The site on dihydrolipoamide acetyltransferase from Natrialba posed a problem of mixed chemistry. Its strands presented aromatic rings among charged side chains, beside a loop of leucines and acidic residues. A binder had to cover the nonpolar surface while accommodating the charges around it.

Target: MSPSRRRFLLGATGLTGATAGCLSYVRRVSPGLSIASSYPDEIALEIEIAPDYGEDPVFTDRIVIDGEESRIERDEVVTGWYGDEFFVSVESEPAPELLDDVFHTYWELTCVGNGRIEDHLRILVTEWKEIRLRPNRCS

Starting binder: GRASLLFDYRDPPSARQTVAGVDVRFDPDRRRIIVNVGGEEYVADADDEIATFKVEDDDVRAIRVQKVGPHRVIITVKRA

Folding the sequences together gives this model.
């Protein structure tokens, strides 16, 4: 798959007329993520999302979370099609005591075309600084 | 330090060795991820989100098996 069958590719102005407007039949989405924390103290998360394990990230952010039940959202953290996967890595500071502070998941986009449910990644921080990565799924 | 390995156990089950002498295999009958360090086996359920083990070994302090997909885990090894 070329990097977007889309060459497809296109800004708002890219399709002056002549082409069959293929983009209207194949839809890319740009889902977001949310963070909720049950950890009682301040914690910083470093978030990276890459096209695959071992690849350079296409999204990075560092987010500091208050020690109370705070919720943070980020829109449009990746862009992709149905069935595309992303590799998510989240590191915390301070780190969990026993083993490193990096948590991972693959996030597959499965809600494209669902109508009412969009793909979304939920990041949960436990009371013990462990991180749970919960992509929603439609299939 | 630490080292991580992506272990894909879908088809066929593959025994892969990670860096630092940690052996990983999948038991398809019981759906378990088996990590061998220095002759000791640490067993994680492949359907559990995370399993973390303290390791009594001179070179390895801890192992984490983290489910990252339906057929994939990340094995993280923390060295002493």

The starting design, an 80-residue minibinder, met the site mainly through its strands, and each trial mutated the running best. All structures and outcomes here were computed, and none came from an assay.

The first trial was E49R/R72N. The binder's Glu49 had packed against the target's Arg132 and formed a salt bridge with Arg134, while its Arg72 bridged to Glu85 and lay against Tyr106. The variant probably bound far less strongly. No reliable pose emerged, plausibly because one mutation set like charges together and the other removed a complementary charge.

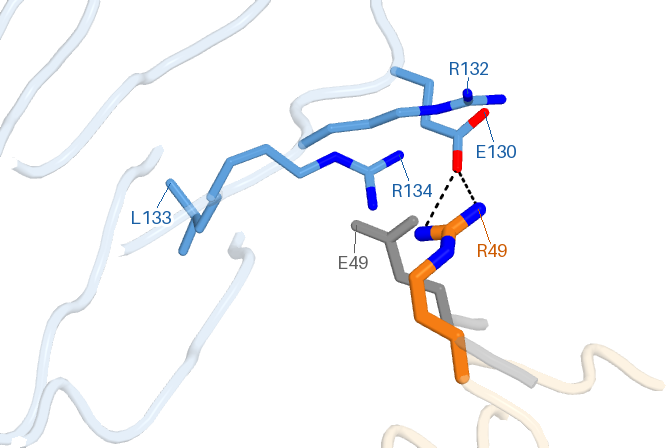
E49R beside the target's Arg132 and Arg134, with the old side chain gray, the new one orange and target residues blue. In every panel, a dashed line is a polar contact in that particular model; the discussion ignores those that don't recur across predictions.

In L6Q/V68L, the binder's Leu6 had rested on the target's Tyr53 and Tyr106. Its Val68 had contacted His104, Thr105 and Tyr106, sharing a backbone hydrogen bond with that tyrosine. The mutations rendered the binder much less potent in the prediction, and its placement became uncertain. Polar glutamine may have suited the rings poorly, and leucine lacks the beta branching that favors strands.

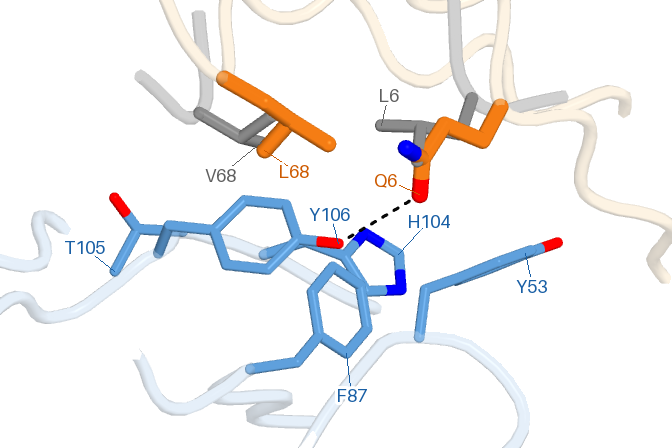
L6Q/V68L near the target's Tyr53, His104 and Tyr106.

V68L/K78P repeated the mutation at Val68 and replaced the binder's Lys78, which had touched the target's Leu99. It seemed to leave predicted affinity far lower, with no dependable pose. Proline lacks a backbone amide hydrogen and may have disrupted its strand, although the leucine could also have been responsible.

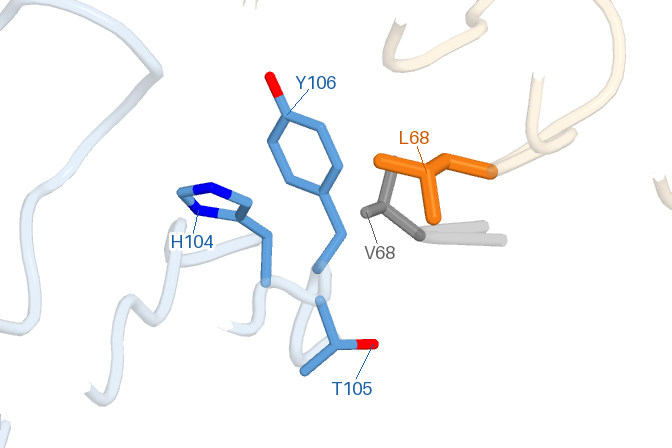
V68L against the target's His104, Thr105 and Tyr106.

R61K/R72L altered the binder's Arg61, which had no lasting target contact, and Arg72, the partner of the target's Glu85 and Tyr106. With the pair introduced, computed affinity fell, and the complex could not be confidently placed. Leucine could not form the salt bridge, which offered the likelier explanation.

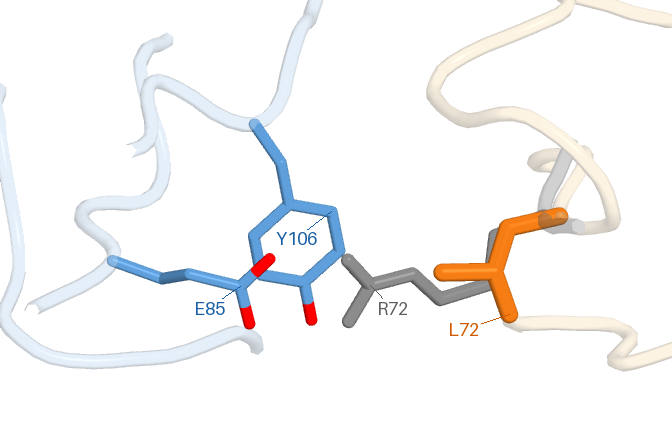
R72L beside the target's Glu85 and Tyr106.

R64I/R72L combined that replacement of Arg72 with one at the binder's Arg64, which had lain across the target's Leu99 and Phe103. According to the model, the pair likely diminished binding greatly. No pose was convincing; the missing bridge to Glu85 was again suspect, leaving isoleucine's own effect unknown.

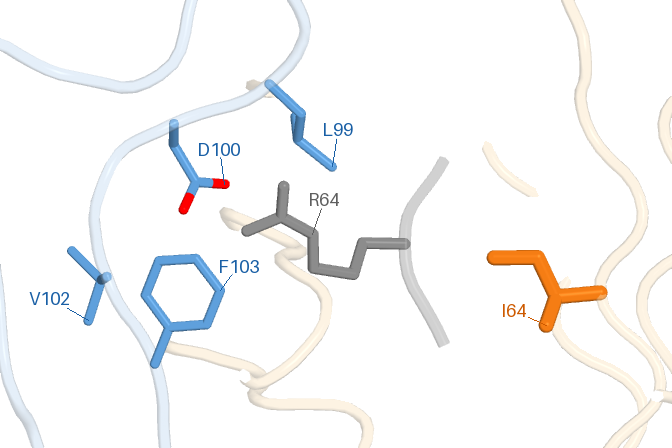
R64I, laid onto the earlier pose, near the target's Leu99 and Phe103.

R61K/V68E changed the binder's uninvolved Arg61 along with Val68, which had rested on the target's strand from His104 to Tyr106. The complex was likely far looser than with the running best, and its geometry was unresolved. Burying a carboxylate where valine had packed could have carried a heavy desolvation cost.

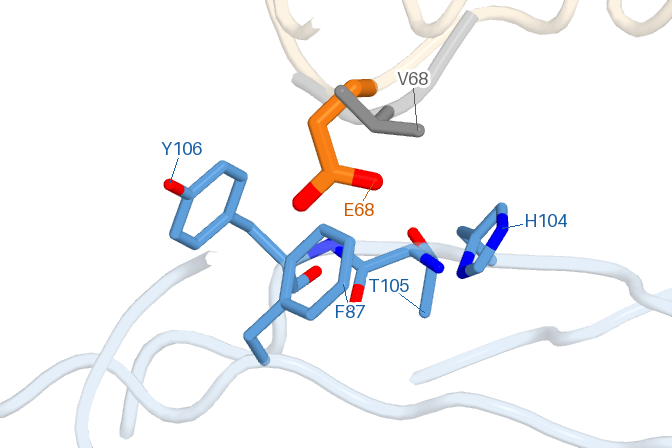
V68E, laid onto the earlier pose, near the target's His104, Thr105 and Tyr106.

In R2H/L6Y/R64F, the binder's Arg2 had touched the target's Asp100 and paired with Asp101, Leu6 had met Tyr53 and Tyr106, and Arg64 had covered Leu99 and Phe103. This variant probably bound much more weakly. Without a trustworthy pose, crowding by the new rings and loss of the salt bridge both remained possible causes.

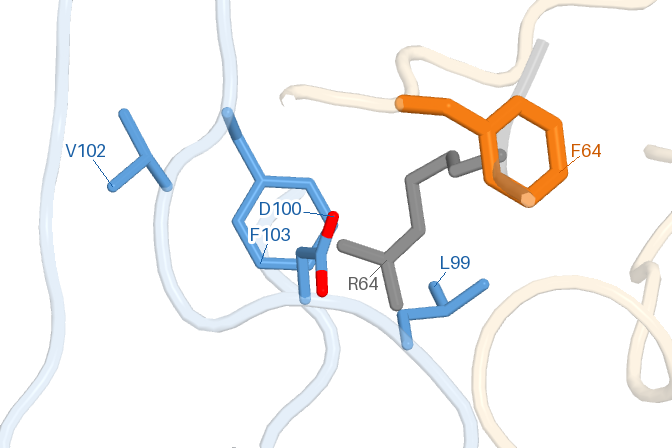
R64F near the target's Leu99, Asp100 and Phe103.

G69S/T76L mutated the binder's Gly69 and Thr76, strand residues without persistent target contacts. The pair rendered the binder more potent in the prediction and entered the running best. Ser69 now packed against the target's Tyr106, and Leu76 against Val102. The binder's Ser4 also gained a hydrogen bond to Tyr53, and its Arg64 one to the Val102 backbone. Wider nonpolar coverage and a stiffer strand may both have helped.

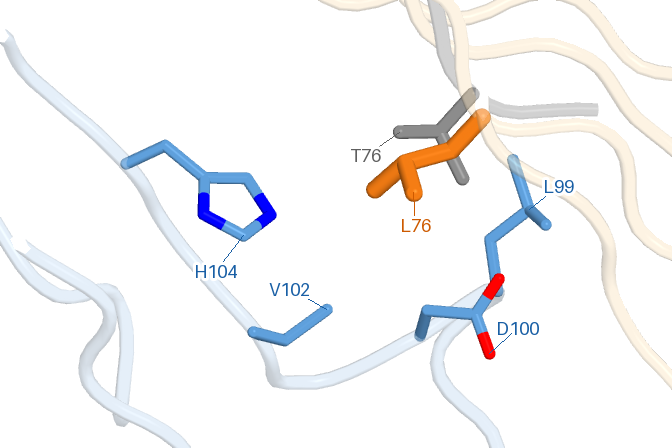
T76L beside the target's Val102 and His104.

R2V/R64W/I74N followed. By then the binder's Arg2 paired with the target's Glu91 and touched Val102, Arg64 engaged Leu99, Val102 and Phe103, and Ile74 packed against Tyr53, Phe87 and His104. Predicted affinity appeared to end up far lower, with no credible pose. A lost salt bridge, a bulky indole or an amide amid aromatic rings could each have contributed.

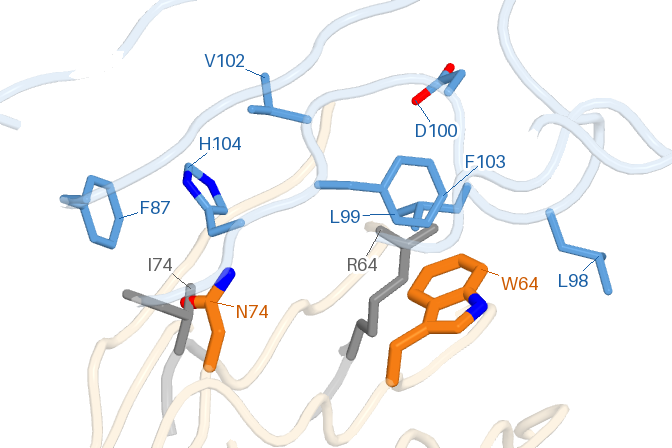
R64W/I74N near the target's Phe87, Leu99, Phe103 and His104.

S4K/R72L replaced the binder's Ser4, which had hydrogen-bonded to the target's Tyr53, and again Arg72, the partner of Glu85. With these mutations, modelled affinity fell sharply and the pose became unreliable. Lysine may have been too long for serine's place, compounding the loss of the salt bridge.

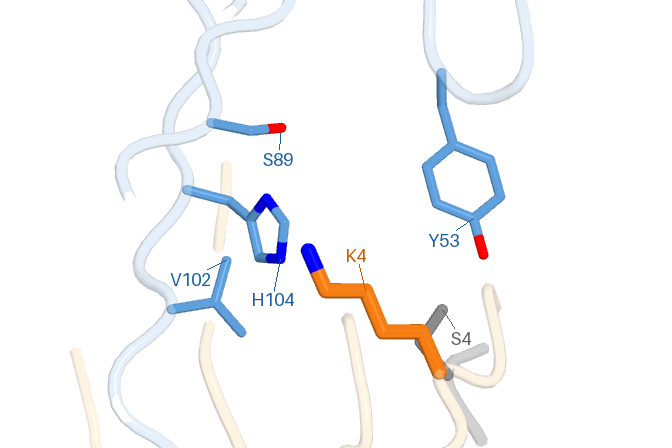
S4K, laid onto the earlier pose, near the target's Tyr53 and His104.

In I50T/R64K/V68M, the binder's Ile50 and Arg64 had both touched the target's Phe103, and Val68 had held the strand around Tyr106. The model indicated that the set likely diminished binding severely. Thr50 and Lys64 both left Phe103, though the lysine hydrogen-bonded to the Leu99 and Val102 backbones. Met68 reached Phe87 but lost the backbone bond to Tyr106. The binder's Gln66 and Ser69 also lost packing, and new backbone bonds to Tyr53 apparently did not compensate.

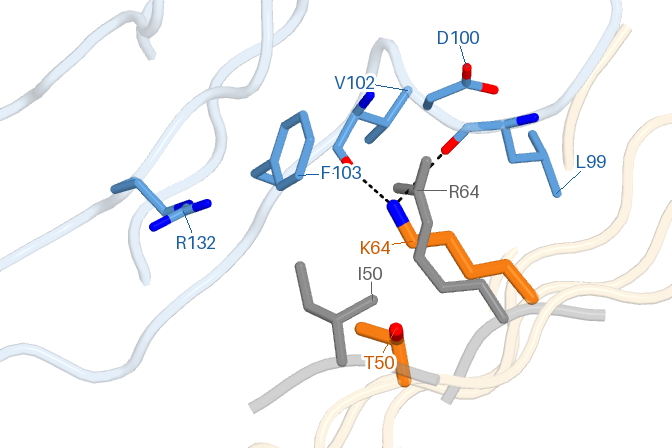
I50T/R64K near the target's Leu99, Val102 and Phe103.

R64K/V68I changed the same binder arginine and valine more conservatively, at their contacts with the target's loop and adjoining strand. The complex was likely much looser than with the running best. Lys64 again gave up Phe103 and bonded to the Leu99 and Val102 backbones, while Ile68 kept valine's contacts and added Phe87. These contacts did not explain so large a decline.

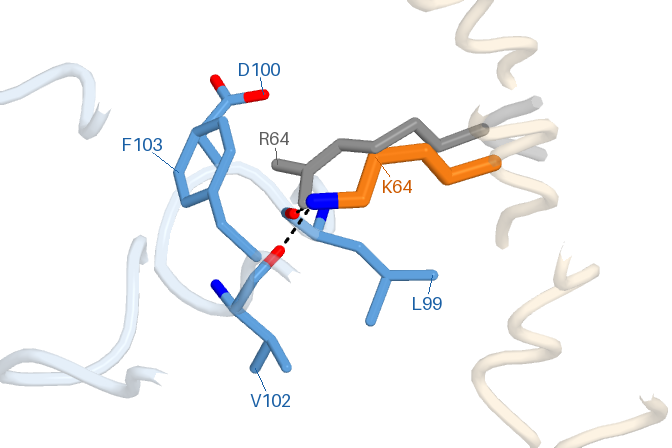
R64K beside the target's Leu99, Val102 and Phe103.

E49R/R72G replaced the binder's Glu49 and Arg72, which had bridged to the target's Arg134 and Glu85, respectively. The variant probably bound far less strongly, and no pose was secure. Charge repulsion and lost ion pairs were again plausible causes, with glycine perhaps loosening the strand.

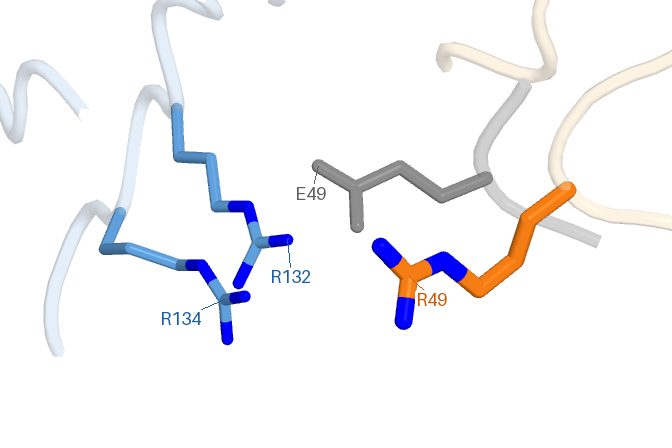
E49R facing the target's Arg132 and Arg134.

In S4H/K67H/R72K, the binder's Ser4 had bonded to the target's Tyr53, Lys67 had grazed His104, and Arg72 had engaged Glu85 and Tyr106. The mutations rendered the binder far less potent by prediction. His4 merely brushed Tyr53 and His104, His67 stayed marginal, and the binder's Gln66 lost its packing on His104. Lys72 skimmed Tyr106 without bridging to Glu85, suggesting that positive charge could not substitute for arginine's reach and flat guanidinium group.

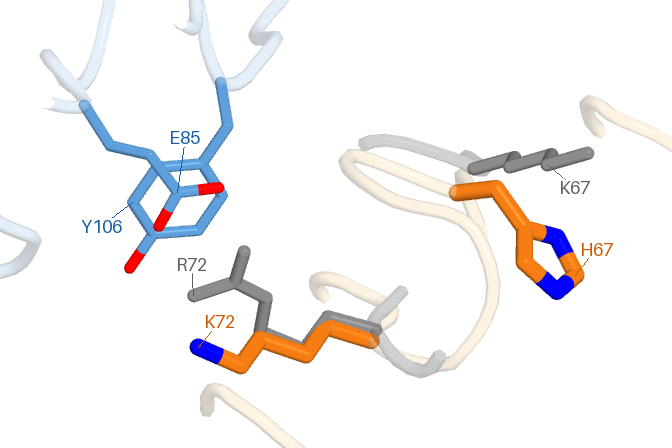
K67H/R72K with the target's Glu85 and Tyr106.

R30A/V43E/I74V altered the binder's Arg30 and Val43, both without stable target contacts, and Ile74, which had touched the target's Tyr53, Phe87 and His104. Predicted affinity seemed to be left higher, and all three mutations were carried forward. Ala30 and Glu43 remained unengaged, while Val74 kept Phe87 and His104 but released Tyr53. The smaller side chain may have fitted more easily, but the contacts alone did not account for the gain.

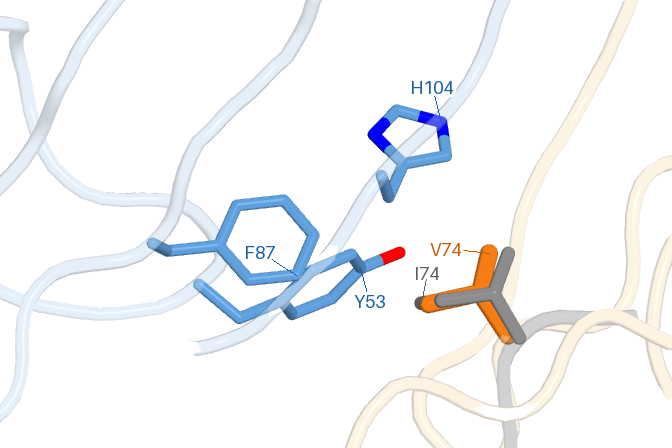
I74V among the target's Tyr53, Phe87 and His104.

Y9L/R64V replaced the binder's Tyr9, a loop residue with no regular target contact, and Arg64, which had packed against the target's Leu99, Asp100 and Phe103 and bonded to the Val102 backbone. With the pair introduced, computed affinity rose, and both were retained. Leu9 stayed unengaged, and Val64 touched only Asp100. The binder's Thr52 gained packing and a hydrogen bond with Asp100, while its Gln66 traded packing on Phe103 and His104 for a bond to the Val102 backbone. Compact valine may have let the target's loop settle closer, though its effect was not isolated.

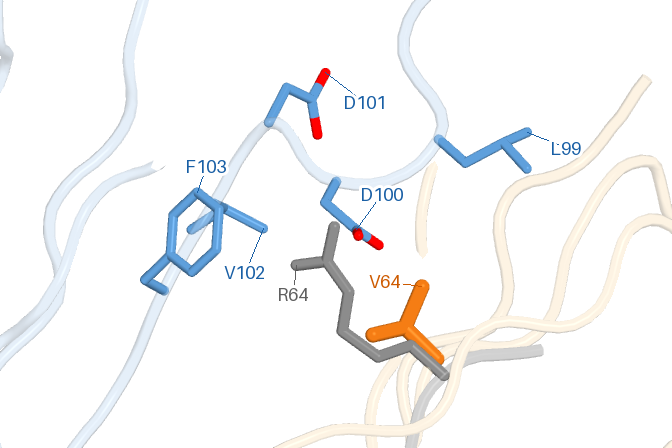
R64V beside the target's Asp100, Val102 and Phe103.

The best design overall thus carried Y9L/R30A/V43E/R64V/G69S/I74V/T76L. It was predicted to bind far better than the start, through a confidently modelled interface.

Final binder: GRASLLFDLRDPPSARQTVAGVDVRFDPDARRIIVNVGGEEYEADADDEIATFKVEDDDVRAIVVQKVSPHRVVILVKRA

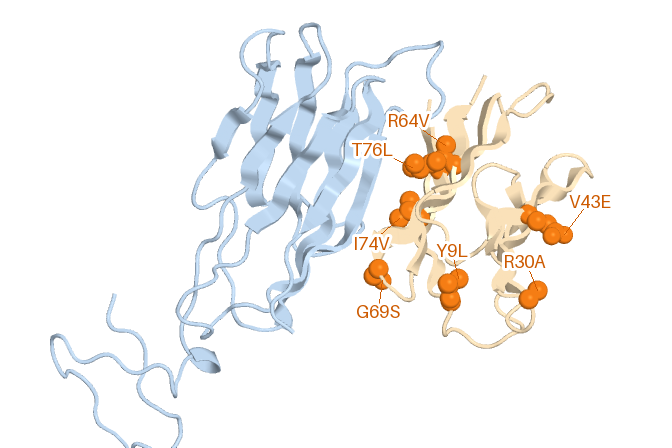
The final complex, with the target pale blue, the binder pale orange and side chains differing from the start as orange spheres.

The predictions favored a closely fitted, largely nonpolar center. The binder's Val68 lay along the target's His104 to Tyr106 and kept its backbone hydrogen bond, Leu6 met Tyr53 and Tyr106, Ile50 covered Phe103, Val74 met Phe87, and Leu76 covered Val102. Small side chains suited binder positions 4, 64 and 69, with Ser4 bonding to Tyr53, while Thr52 and Gln66 supplied hydrogen bonds to Asp100 and the nearby backbone. Complementary charges surrounded this center: the binder's Arg72, Glu49, Arg2 and Lys78 paired with the target's Glu85, Arg134, Glu91 and Asp101, respectively.

Because every mutation came with others, the cautions rested on recurring patterns. The predictions disfavored every variant that replaced the binder's Arg72 or Val68, even conservatively. They also weighed against positive charge at position 49, larger residues at 4, polar residues at 6, 50 or 74, aromatic rings or lysine at 64, and proline in a contacting strand.